# Mutating an antibody Fv against an acylphosphatase

The target is acylphosphatase from Orbaceae.

Target sequence: MPTIQHSNTHSCIVMHIVGRVQGVGFRFFTYQKAKSLNLSGYVKNLDNGDVEIVACGKINQVEALIEWIKQGGPASANITHYSVKQIQLHEHYTSFNVKY

Starting Fv, numbered sequentially along each chain: VH: QVQLVQSGAEVKKPGASVKVSCKASGYTLTFQGISWVRQAPGQGIEWMGWILIYSGDTNYAQKVQGRVTMTTDRSTSTAYMDLRSLRSDDTAVYYCARGGFWYSVTRGTTVDMDVWGQGTTVTVSS VL: DVVMTQSPLSLPVTLGQPASISCRSSQSLLNIYGNYDLNWFQQRPGQSPRRLIYKASNRDSGVPDRFSGSGSGTDFTLKISRVEAEDVGFYYCMQNLFEPLTFGGGTKVEIK

The predicted pose of the binder on its target:
Amino acid sequence: MPTIQHSNTHSCIVMHIVGRVQGVGFRFFTYQKAKSLNLSGYVKNLDNGDVEIVACGKINQVEALIEWIKQGGPASANITHYSVKQIQLHEHYTSFNVKY
Amino acid sequence: QVQLVQSGAEVKKPGASVKVSCKASGYTLTFQGISWVRQAPGQGIEWMGWILIYSGDTNYAQKVQGRVTMTTDRSTSTAYMDLRSLRSDDTAVYYCARGGFWYSVTRGTTVDMDVWGQGTTVTVSS
Amino acid sequence: DVVMTQSPLSLPVTLGQPASISCRSSQSLLNIYGNYDLNWFQQRPGQSPRRLIYKASNRDSGVPDRFSGSGSGTDFTLKISRVEAEDVGFYYCMQNLFEPLTFGGGTKVEIK
């Protein structure tokens, strides 16, 4: 029952990020931001040029990540679309990683 | 399972206000949009607006702009829709619906409506 | 505003037979992900709406497989392969690509 542990006090989201977001250091800066917010999950490049972020943590820390994306994310990126969906995960992330 | 539970039926006179509540039960959902729609007797569904729970950002349909205020109470996972200056043609069943959201620089913000409340009947009569 | 036009307005059907509902949008509903932001809702008598289909063709969780959605661009269809008594009610399409969100006028499905 690995997903129950963090669903009662923490939230998980998936974000889908669109724009000039690959090849601009996006995953590195997202990793740094997520670590500074004590979030777990991952950031990953998608085959279509987009970026996926899964972030889990305390509600206010997840909010700070969304706000960071809303304000443009990394200065080197140009975000034209983003989506937010609250999710329940079957497994626990203990850290935040760059996925390849 | 997530449920959206709405406040009870209301009977109002023209010129009054109504405030309908929509509470998520089961567990707290902060990262959702809440849409409000209404359905007049024998009519289709009319979208009234949405609010993003975590930020309080809103967008209202033109027809109700100026008469509606949507708010949230994040501590109770409750959304509210306050409709003022009621008229008889505001008589309807009012629904809330939740879902994920997305933003586009060219099209603005939109939301899904995957889970609906049970509805709140508002009757406006003299 | 994107206008959503449903047809027919009333659809009497015989139990066990197929039913088909059309929805046409005034603009293409193609999103940036290559999907169509077209949704179908069912409203049984006396009940709130329930989402059946999202992204034009994806069945929501718990929706029977006799319901299917199809279409592209501006033309979309909801099909019920074998109508059951519980399928009586109103059906609405809705687009959520553009602000404001807009619904079709609805189609009443009833047993004749």
């Amino acid at each position: 029952m690995p997903t129950i542990q963090h669903s009662n006090t923490h939230s998980c989201i998936v974000m889908h990020i669109v724009g000039r977001v690959q090849g601009v250091g996006f995953r590195f800066f997202t990793y740094q931001k997520a670590k500074s917010l004590n979030l777990s999950g991952y950031v990953k490049n998608l085959d279509n040029g987009d970026v996926e972020i899964v972030a889990c943590g305390k509600i206010n820390q997840v909010e700070a990540l969304i706000e960071w994306i809303k304000q443009g994310g990394p200065a080197s990126a140009n975000i034209t679309h983003y989506s937010v969906k609250q999710i329940q995960l079957h497994e626990h992330y203990t850290s935040f990683n760059v996925k390849y | 399972q997530v449920q959206l539970v709405q406040s009870g039926a209301e009977v109002k006179k023209p010129g009054a206000s109504v405030k309908v509540s929509c509470k998520a039960s089961g567990y707290t959902l902060t990262f959702q949009g809440i849409s409000w729609v209404r359905q007049a007797p024998g009519q289709g569904i009319e979208w009234m607006g949405w609010i993003l729970i975590y930020s309080g950002d809103t967008n209202y349909a033109q027809k109700v702009q100026g008469r509606v205020t949507m708010t949230t109470d994040r501590s109770t996972s409750t959304a509210y829709m306050d409709l003022r200056s009621l008229r008889s043609d505001d008589t309807a069943v009012y629904y809330c619906a939740r879902g994920g959201f997305w933003y586009s620089v060219t099209r603005g913000t939109t939301v899904d409506m995957d889970v609906w409340g049970q509805g709140t009947t508002v009757t406006v009569s003299s | 505003d994107v206008v959503m036009t449903q047809s027919p307005l009333s659809l009497p059907v015989t139990l066990g037979q197929p039913a088909s509902i059309s929805c046409r949008s005034s603009q293409s509903l193609l999103n940036i992900y290559g999907n169509y932001d077209l949704n179908w809702f069912q409203q049984r008598p006396g009940q709130s709406p329930r989402r059946l289909i999202y992204k034009a063709s994806n069945r929501d969780s718990g929706v029977p497989d006799r319901f299917s959605g199809s279409g592209s661009g501006t033309d979309f269809t909801l099909k019920i392969s074998r109508v059951e008594a519980e399928d009586v009610g109103f059906y609405y399409c809705m687009q959520n690509l553009f602000e404001p969100l807009t619904f079709g006028g609805g189609t009443k499905v009833e047993i004749k």

All structures and binding effects described here are computed, and none has been measured.

## Candidate 1

Problem: What follows from mutating heavy-chain threonine 106 to aspartate (CDR-H3) and light-chain tyrosine 33 to threonine (CDR-L1)?

Solution: The pair is predicted to bind far better and becomes the baseline. Position 33 keeps target His16 but releases Val18, while heavy-chain Trp102 gains both, plus Tyr82. Asp106 only grazes target His81. Removing the tyrosine ring may make room for Trp102, though neither mutation is isolated.

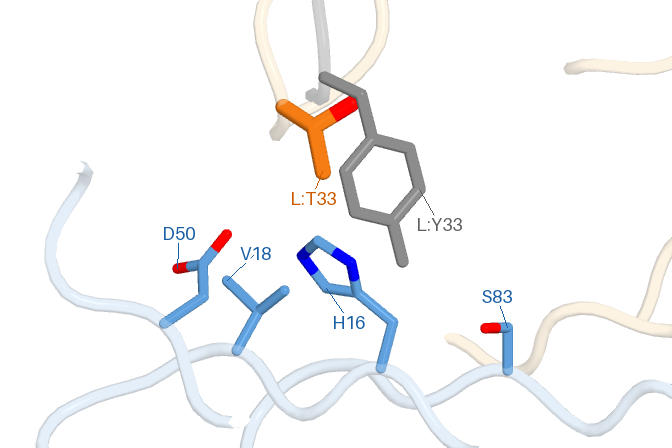
Light-chain tyrosine 33 to threonine near target His16 and Val18, with old side chains gray, new ones orange and target residues blue. Here and below, any dashes link polar atoms that lie close in one sampled model; the description keeps to bonds found in a majority of the models.

## Candidate 2

Problem: How does light-chain threonine 33 to serine compare?

Solution: Serine is predicted to improve binding and is carried forward. It trades target His16 for Val18 and His81, and heavy-chain Trp102 gives up its recent gains. A smaller residue apparently fits better here.

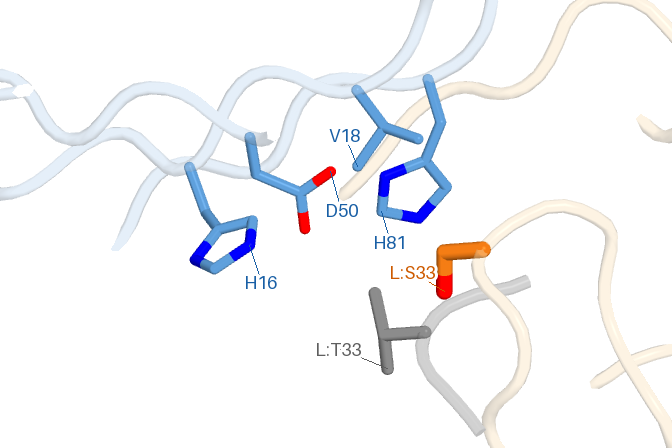
Light-chain threonine 33 to serine near target His16, Val18 and His81.

## Candidate 3

Problem: What does heavy-chain phenylalanine 31 to tyrosine do in CDR-H1?

Solution: It is predicted to destabilize the complex greatly, so the baseline stands. Phe31 nestles between a target strand and helix, among Ile13, Ile59, Val62 and Ile66. Tyrosine hydrogen-bonds to the Ile59 backbone but loses packing with Ile59 and Ser11. This largely hydrophobic pocket probably accommodates a hydroxyl poorly.

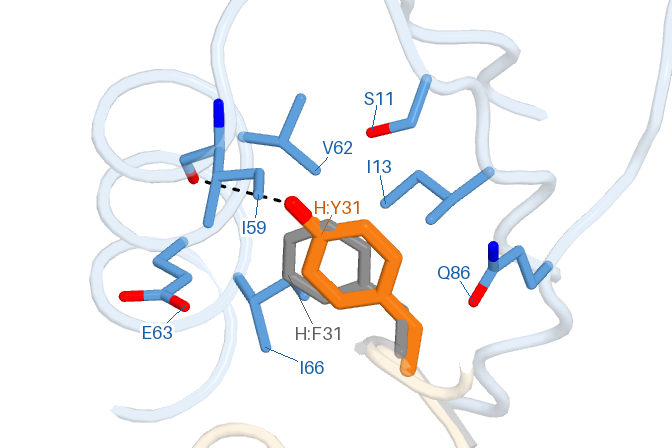
Heavy-chain phenylalanine 31 to tyrosine amid target Ile13, Ile59, Val62 and Ile66.

## Candidate 4

Problem: What is the effect of heavy-chain tyrosine 54 to aspartate in CDR-H2?

Solution: Binding is predicted to be worse, and the mutation is dropped. Tyr54 lies against Glu63 and Ile66 of the target helix and hydrogen-bonds to Glu67. Aspartate loses these contacts and brings negative charge close to Glu63, which likely repels it.

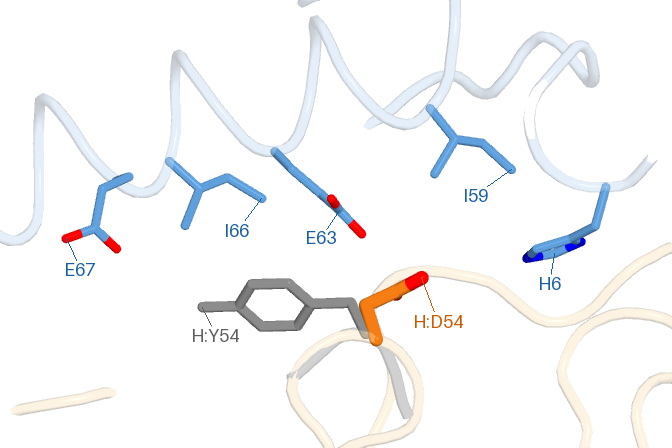
Heavy-chain tyrosine 54 to aspartate beside target Glu63, Ile66 and Glu67.

## Candidate 5

Problem: How does heavy-chain phenylalanine 101 to valine fare in CDR-H3?

Solution: Valine is predicted to impair binding severely and is discarded. Backbone pairing with target Val84 survives, but packing against it disappears, presumably because valine is too short. Heavy-chain Arg74 also loses its salt bridge to target Glu63.

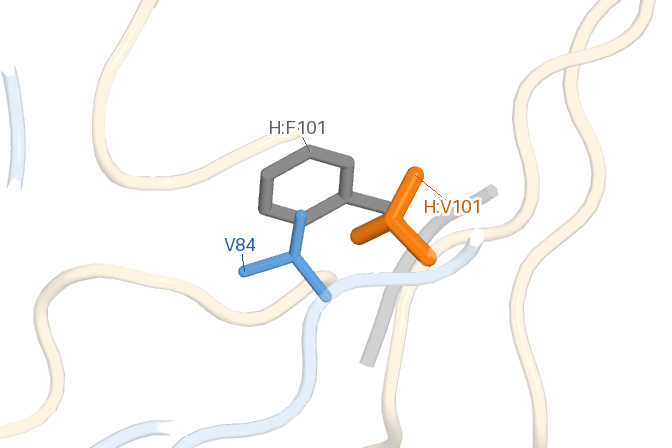
Heavy-chain phenylalanine 101 to valine at target Val84.

## Candidate 6

Problem: What happens with heavy-chain phenylalanine 101 to asparagine and valine 105 to threonine?

Solution: The combination is predicted to be strongly deleterious and is not kept. In the baseline, heavy-chain Phe101, Tyr103 and Val105 pair backbone to backbone with target Val84, Tyr82 and Thr80, as in a β-sheet. Those bonds vanish, and heavy-chain Trp102 pairs with Val84 instead, suggesting that the loop slips along the strand.

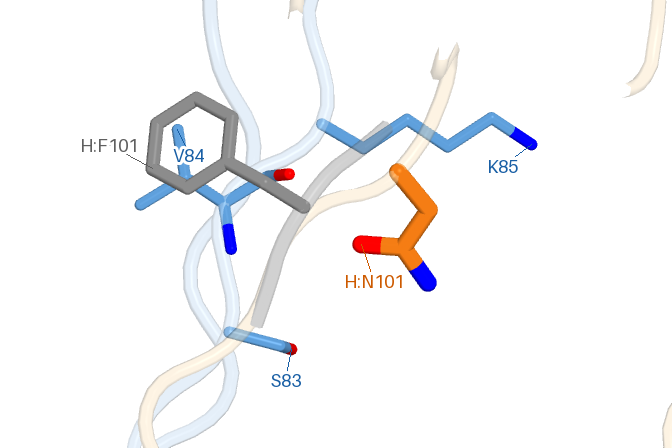
Heavy-chain phenylalanine 101 to asparagine near target Ser83, Val84 and Lys85, with the old binder overlaid on the new pose.

## Candidate 7

Problem: What comes of heavy-chain tyrosine 54 to lysine with phenylalanine 101 to leucine?

Solution: This candidate is predicted to bind far worse, leaving the baseline in place. Lys54 forms a salt bridge with target Glu63, but heavy-chain Arg74 loses its own, so the bridge merely changes hands. Contacts with target Ile66 and Glu67 go, and Leu101 lacks the packing against Val84. Either mutation could contribute.

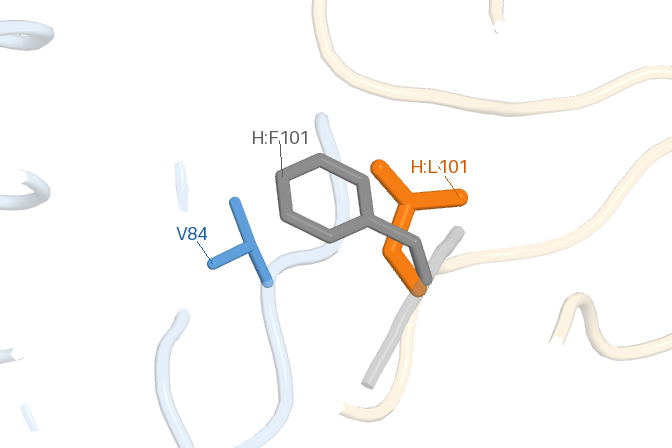
Heavy-chain phenylalanine 101 to leucine at target Val84.

## Candidate 8

Problem: How do heavy-chain glutamine 32 to serine (CDR-H1) and threonine 109 to tyrosine (CDR-H3) affect binding?

Solution: Together they are predicted to be neutral, and neither is retained. Either residue at 32 only brushes target Gln86. Tyr109 adds a hydrogen bond to target Tyr82 without evident benefit, perhaps because water serves that partner equally well.

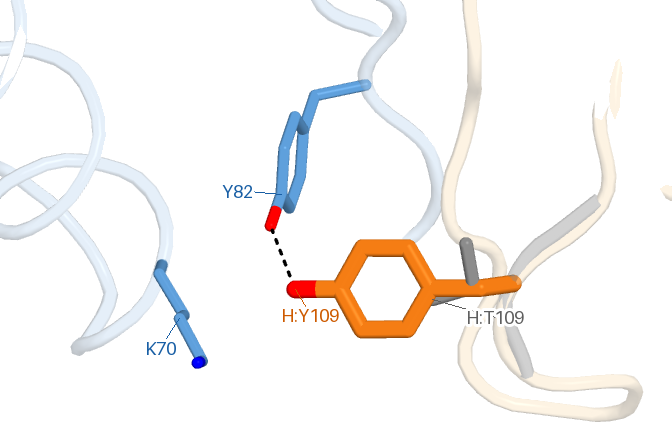
Heavy-chain threonine 109 to tyrosine near target Lys70 and Tyr82.

## Candidate 9

Problem: What about heavy-chain threonine 28 to alanine (CDR-H1) with aspartate 57 to threonine (CDR-H2)?

Solution: Predicted binding is essentially unchanged, as is the baseline. Position 28 bonds to target Gln86 through its backbone, which alanine preserves. Asp57 makes only a glancing contact with target Lys70, so losing it probably costs little.

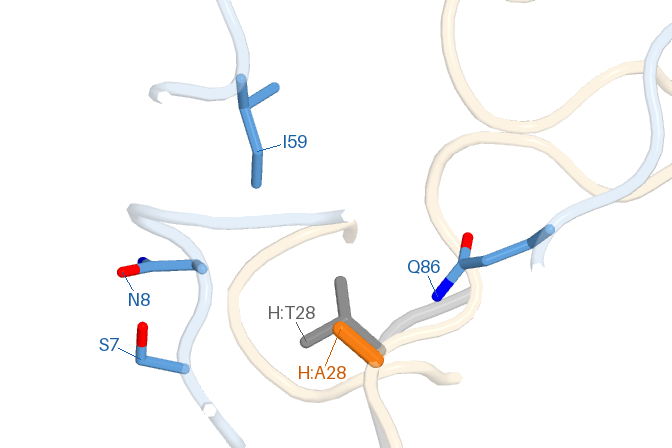
Heavy-chain threonine 28 to alanine near target Asn8 and Gln86.

## Candidate 10

Problem: What does heavy-chain glycine 100 to aspartate do in CDR-H3?

Solution: It is predicted to stabilize the complex and joins the baseline. Glycine scarcely reaches target Val84 and Lys85, whereas aspartate rests against Lys85 and forms a salt bridge with it. That charge pairing plausibly outweighs the contact light-chain Ser33 loses with target Val18.

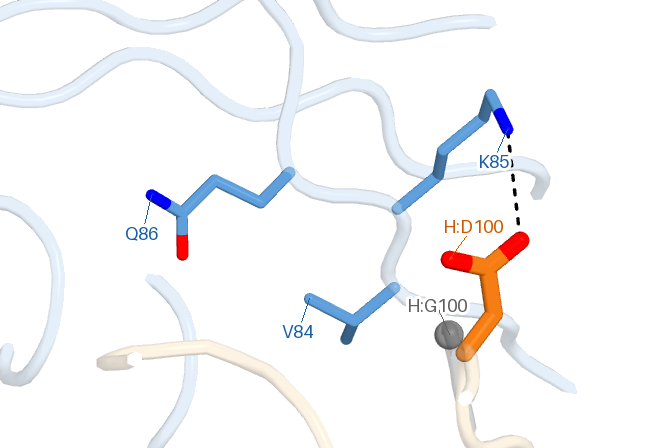
Heavy-chain glycine 100 to aspartate beside target Val84 and Lys85.

## Candidate 11

Problem: How does heavy-chain threonine 30 to arginine (CDR-H1) fare with phenylalanine 101 to alanine?

Solution: A large loss of binding is predicted, so both are dropped. Arg30 gains a salt bridge to target Glu63 but forfeits the backbone bond to Gln86. Ala101 no longer covers target Val84, and heavy-chain Phe31 loses target Ile59. The new bridge apparently cannot offset these losses.

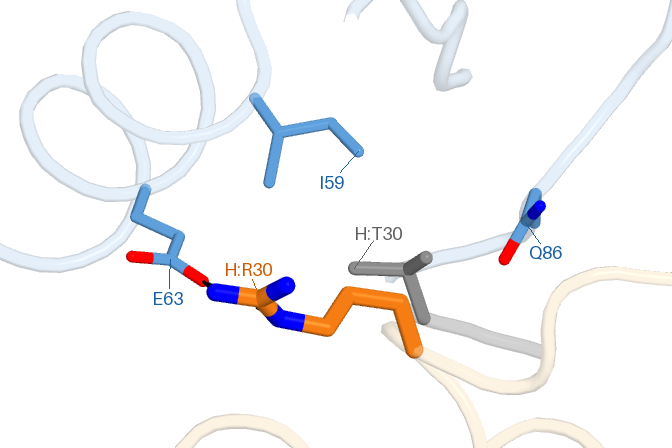
Heavy-chain threonine 30 to arginine near target Ile59, Glu63 and Gln86.

## Candidate 12

Problem: What follows from heavy-chain aspartate 100 to tyrosine and tryptophan 102 to tyrosine?

Solution: The pair is predicted to impair binding greatly and is set aside. Tyr100 replaces the salt bridge to target Lys85 with a hydrogen bond. Tyr102 still meets target His81 and Ser83, but with a smaller ring. The lost charge, the lost bulk or both may be responsible.

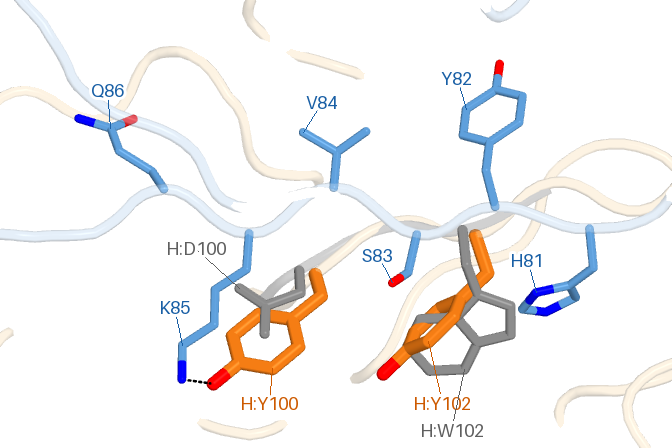
Heavy-chain aspartate 100 to tyrosine and tryptophan 102 to tyrosine along target His81, Ser83 and Lys85.

## Candidate 13

Problem: What is the effect of heavy-chain tyrosine 27 to proline and threonine 30 to aspartate in CDR-H1?

Solution: These are predicted to be neutral together, so the baseline holds. Pro27 settles against target Gln88, which tyrosine only skims. Asp30 preserves threonine's contact with target Ile59 and its backbone bond to Gln86, which may explain the tolerance.

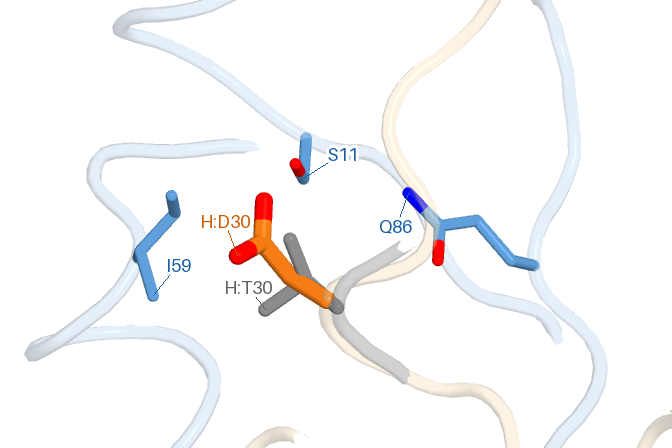
Heavy-chain threonine 30 to aspartate near target Ile59 and Gln86.

## Candidate 14

Problem: What happens with heavy-chain phenylalanine 101 to isoleucine and light-chain serine 33 to arginine?

Solution: The candidate is predicted to bind worse and is not adopted. Ile101 keeps its backbone pairing with target Val84 but loses the packing. Arg33 keeps target His81, adds Val18 and forms a salt bridge with Asp50. Arginine's own effect is unknown, since the missing ring could mask a benefit.

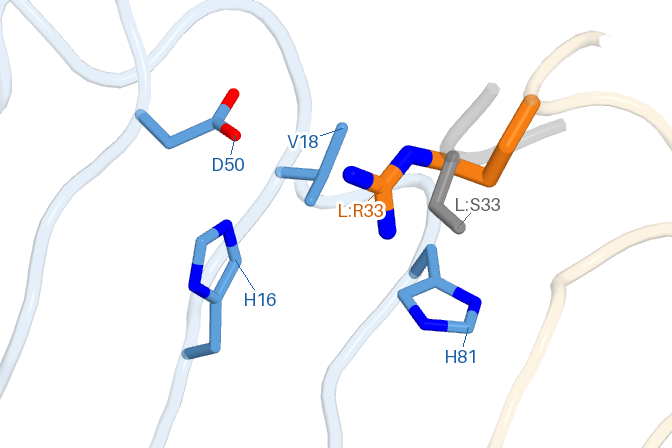
Light-chain serine 33 to arginine near target Val18, Asp50 and His81.

## Candidate 15

Problem: How do heavy-chain phenylalanine 31 to leucine and aspartate 100 to tryptophan compare with the baseline?

Solution: They are predicted to destabilize the complex sharply and are discarded. Leu31 loses target Ser11, Val62 and Ile66 and the backbone bond to Gln86, suggesting an underfilled pocket. Trp100 touches target Lys85 but cannot form a salt bridge. The two effects cannot be separated.

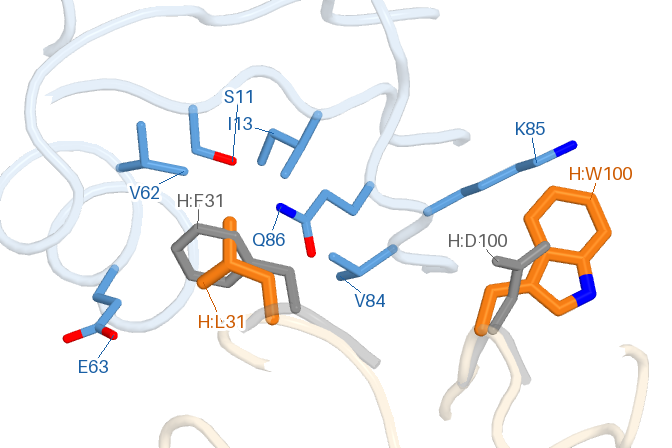
Heavy-chain phenylalanine 31 to leucine and aspartate 100 to tryptophan near target Ile13, Val62 and Lys85.

## Candidate 16

Problem: What comes of heavy-chain threonine 28 to asparagine with phenylalanine 101 to asparagine?

Solution: This pairing is predicted to be deleterious, and the baseline remains. Asn28 loses threonine's hydrogen bond to target Asn8. Asn101 holds the Val84 backbone without packing against that residue, and heavy-chain Asp100 exchanges its bridge to target Lys85 for a bond to the Gln86 backbone. Any of these changes may matter.

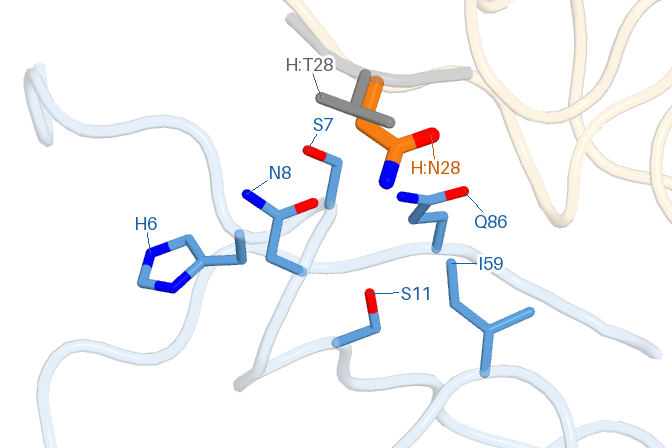
Heavy-chain threonine 28 to asparagine near target Asn8 and Gln86.

## Candidate 17

Problem: What does heavy-chain phenylalanine 101 to glutamine do?

Solution: Glutamine is predicted to bind far worse and is not kept. It retains both backbone pairing and packing with target Val84, so the contacts alone do not explain the result. A flexible, polar side chain is probably a poor substitute for a flat, hydrophobic ring.

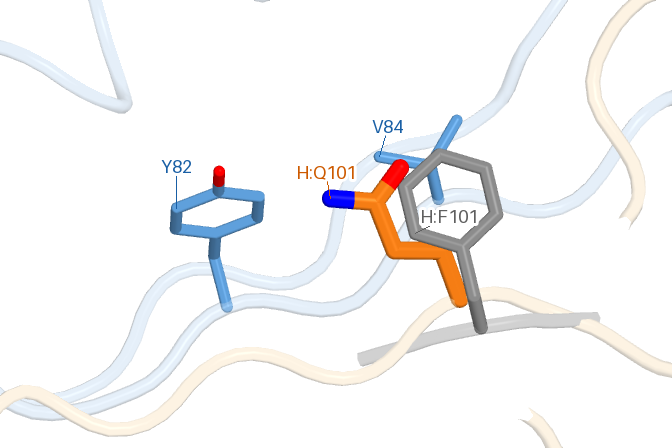
Heavy-chain phenylalanine 101 to glutamine near target Tyr82 and Val84.

## What this target wants

Candidate 10 is the best overall and is predicted to bind far better than the start, with a confidently modelled interface. It carries heavy-chain glycine 100 to aspartate, heavy-chain threonine 106 to aspartate and light-chain tyrosine 33 to serine.

Final Fv: VH: QVQLVQSGAEVKKPGASVKVSCKASGYTLTFQGISWVRQAPGQGIEWMGWILIYSGDTNYAQKVQGRVTMTTDRSTSTAYMDLRSLRSDDTAVYYCARGDFWYSVDRGTTVDMDVWGQGTTVTVSS VL: DVVMTQSPLSLPVTLGQPASISCRSSQSLLNISGNYDLNWFQQRPGQSPRRLIYKASNRDSGVPDRFSGSGSGTDFTLKISRVEAEDVGFYYCMQNLFEPLTFGGGTKVEIK

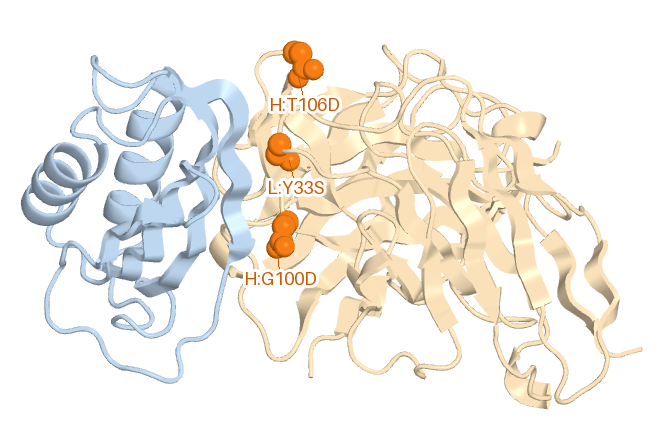
The final complex, with the target pale blue, the binder pale orange and side chains that differ from the start as orange spheres.

The predictions favor two aromatic anchors: heavy-chain Phe31 in the hydrophobic pocket between strand and helix, and heavy-chain Phe101 against target Val84. They also favor keeping CDR-H3 backbone-paired with target Thr80, Tyr82 and Val84, and the CDR-H1 backbone bonded to Gln86.

Around this core, the favored residues are heavy-chain Asp100 opposite target Lys85, heavy-chain Tyr54 against the helix, and a small serine at light-chain 33 near target His81. Heavy-chain Trp102 and the Arg74 bridge to target Glu63 remain, though neither is tested alone.

The predictions argue against a hydroxyl on heavy-chain Phe31, an acid at heavy-chain 54 and every tested replacement of heavy-chain Phe101. No candidate that gains a salt bridge while giving up that ring is predicted to bind better.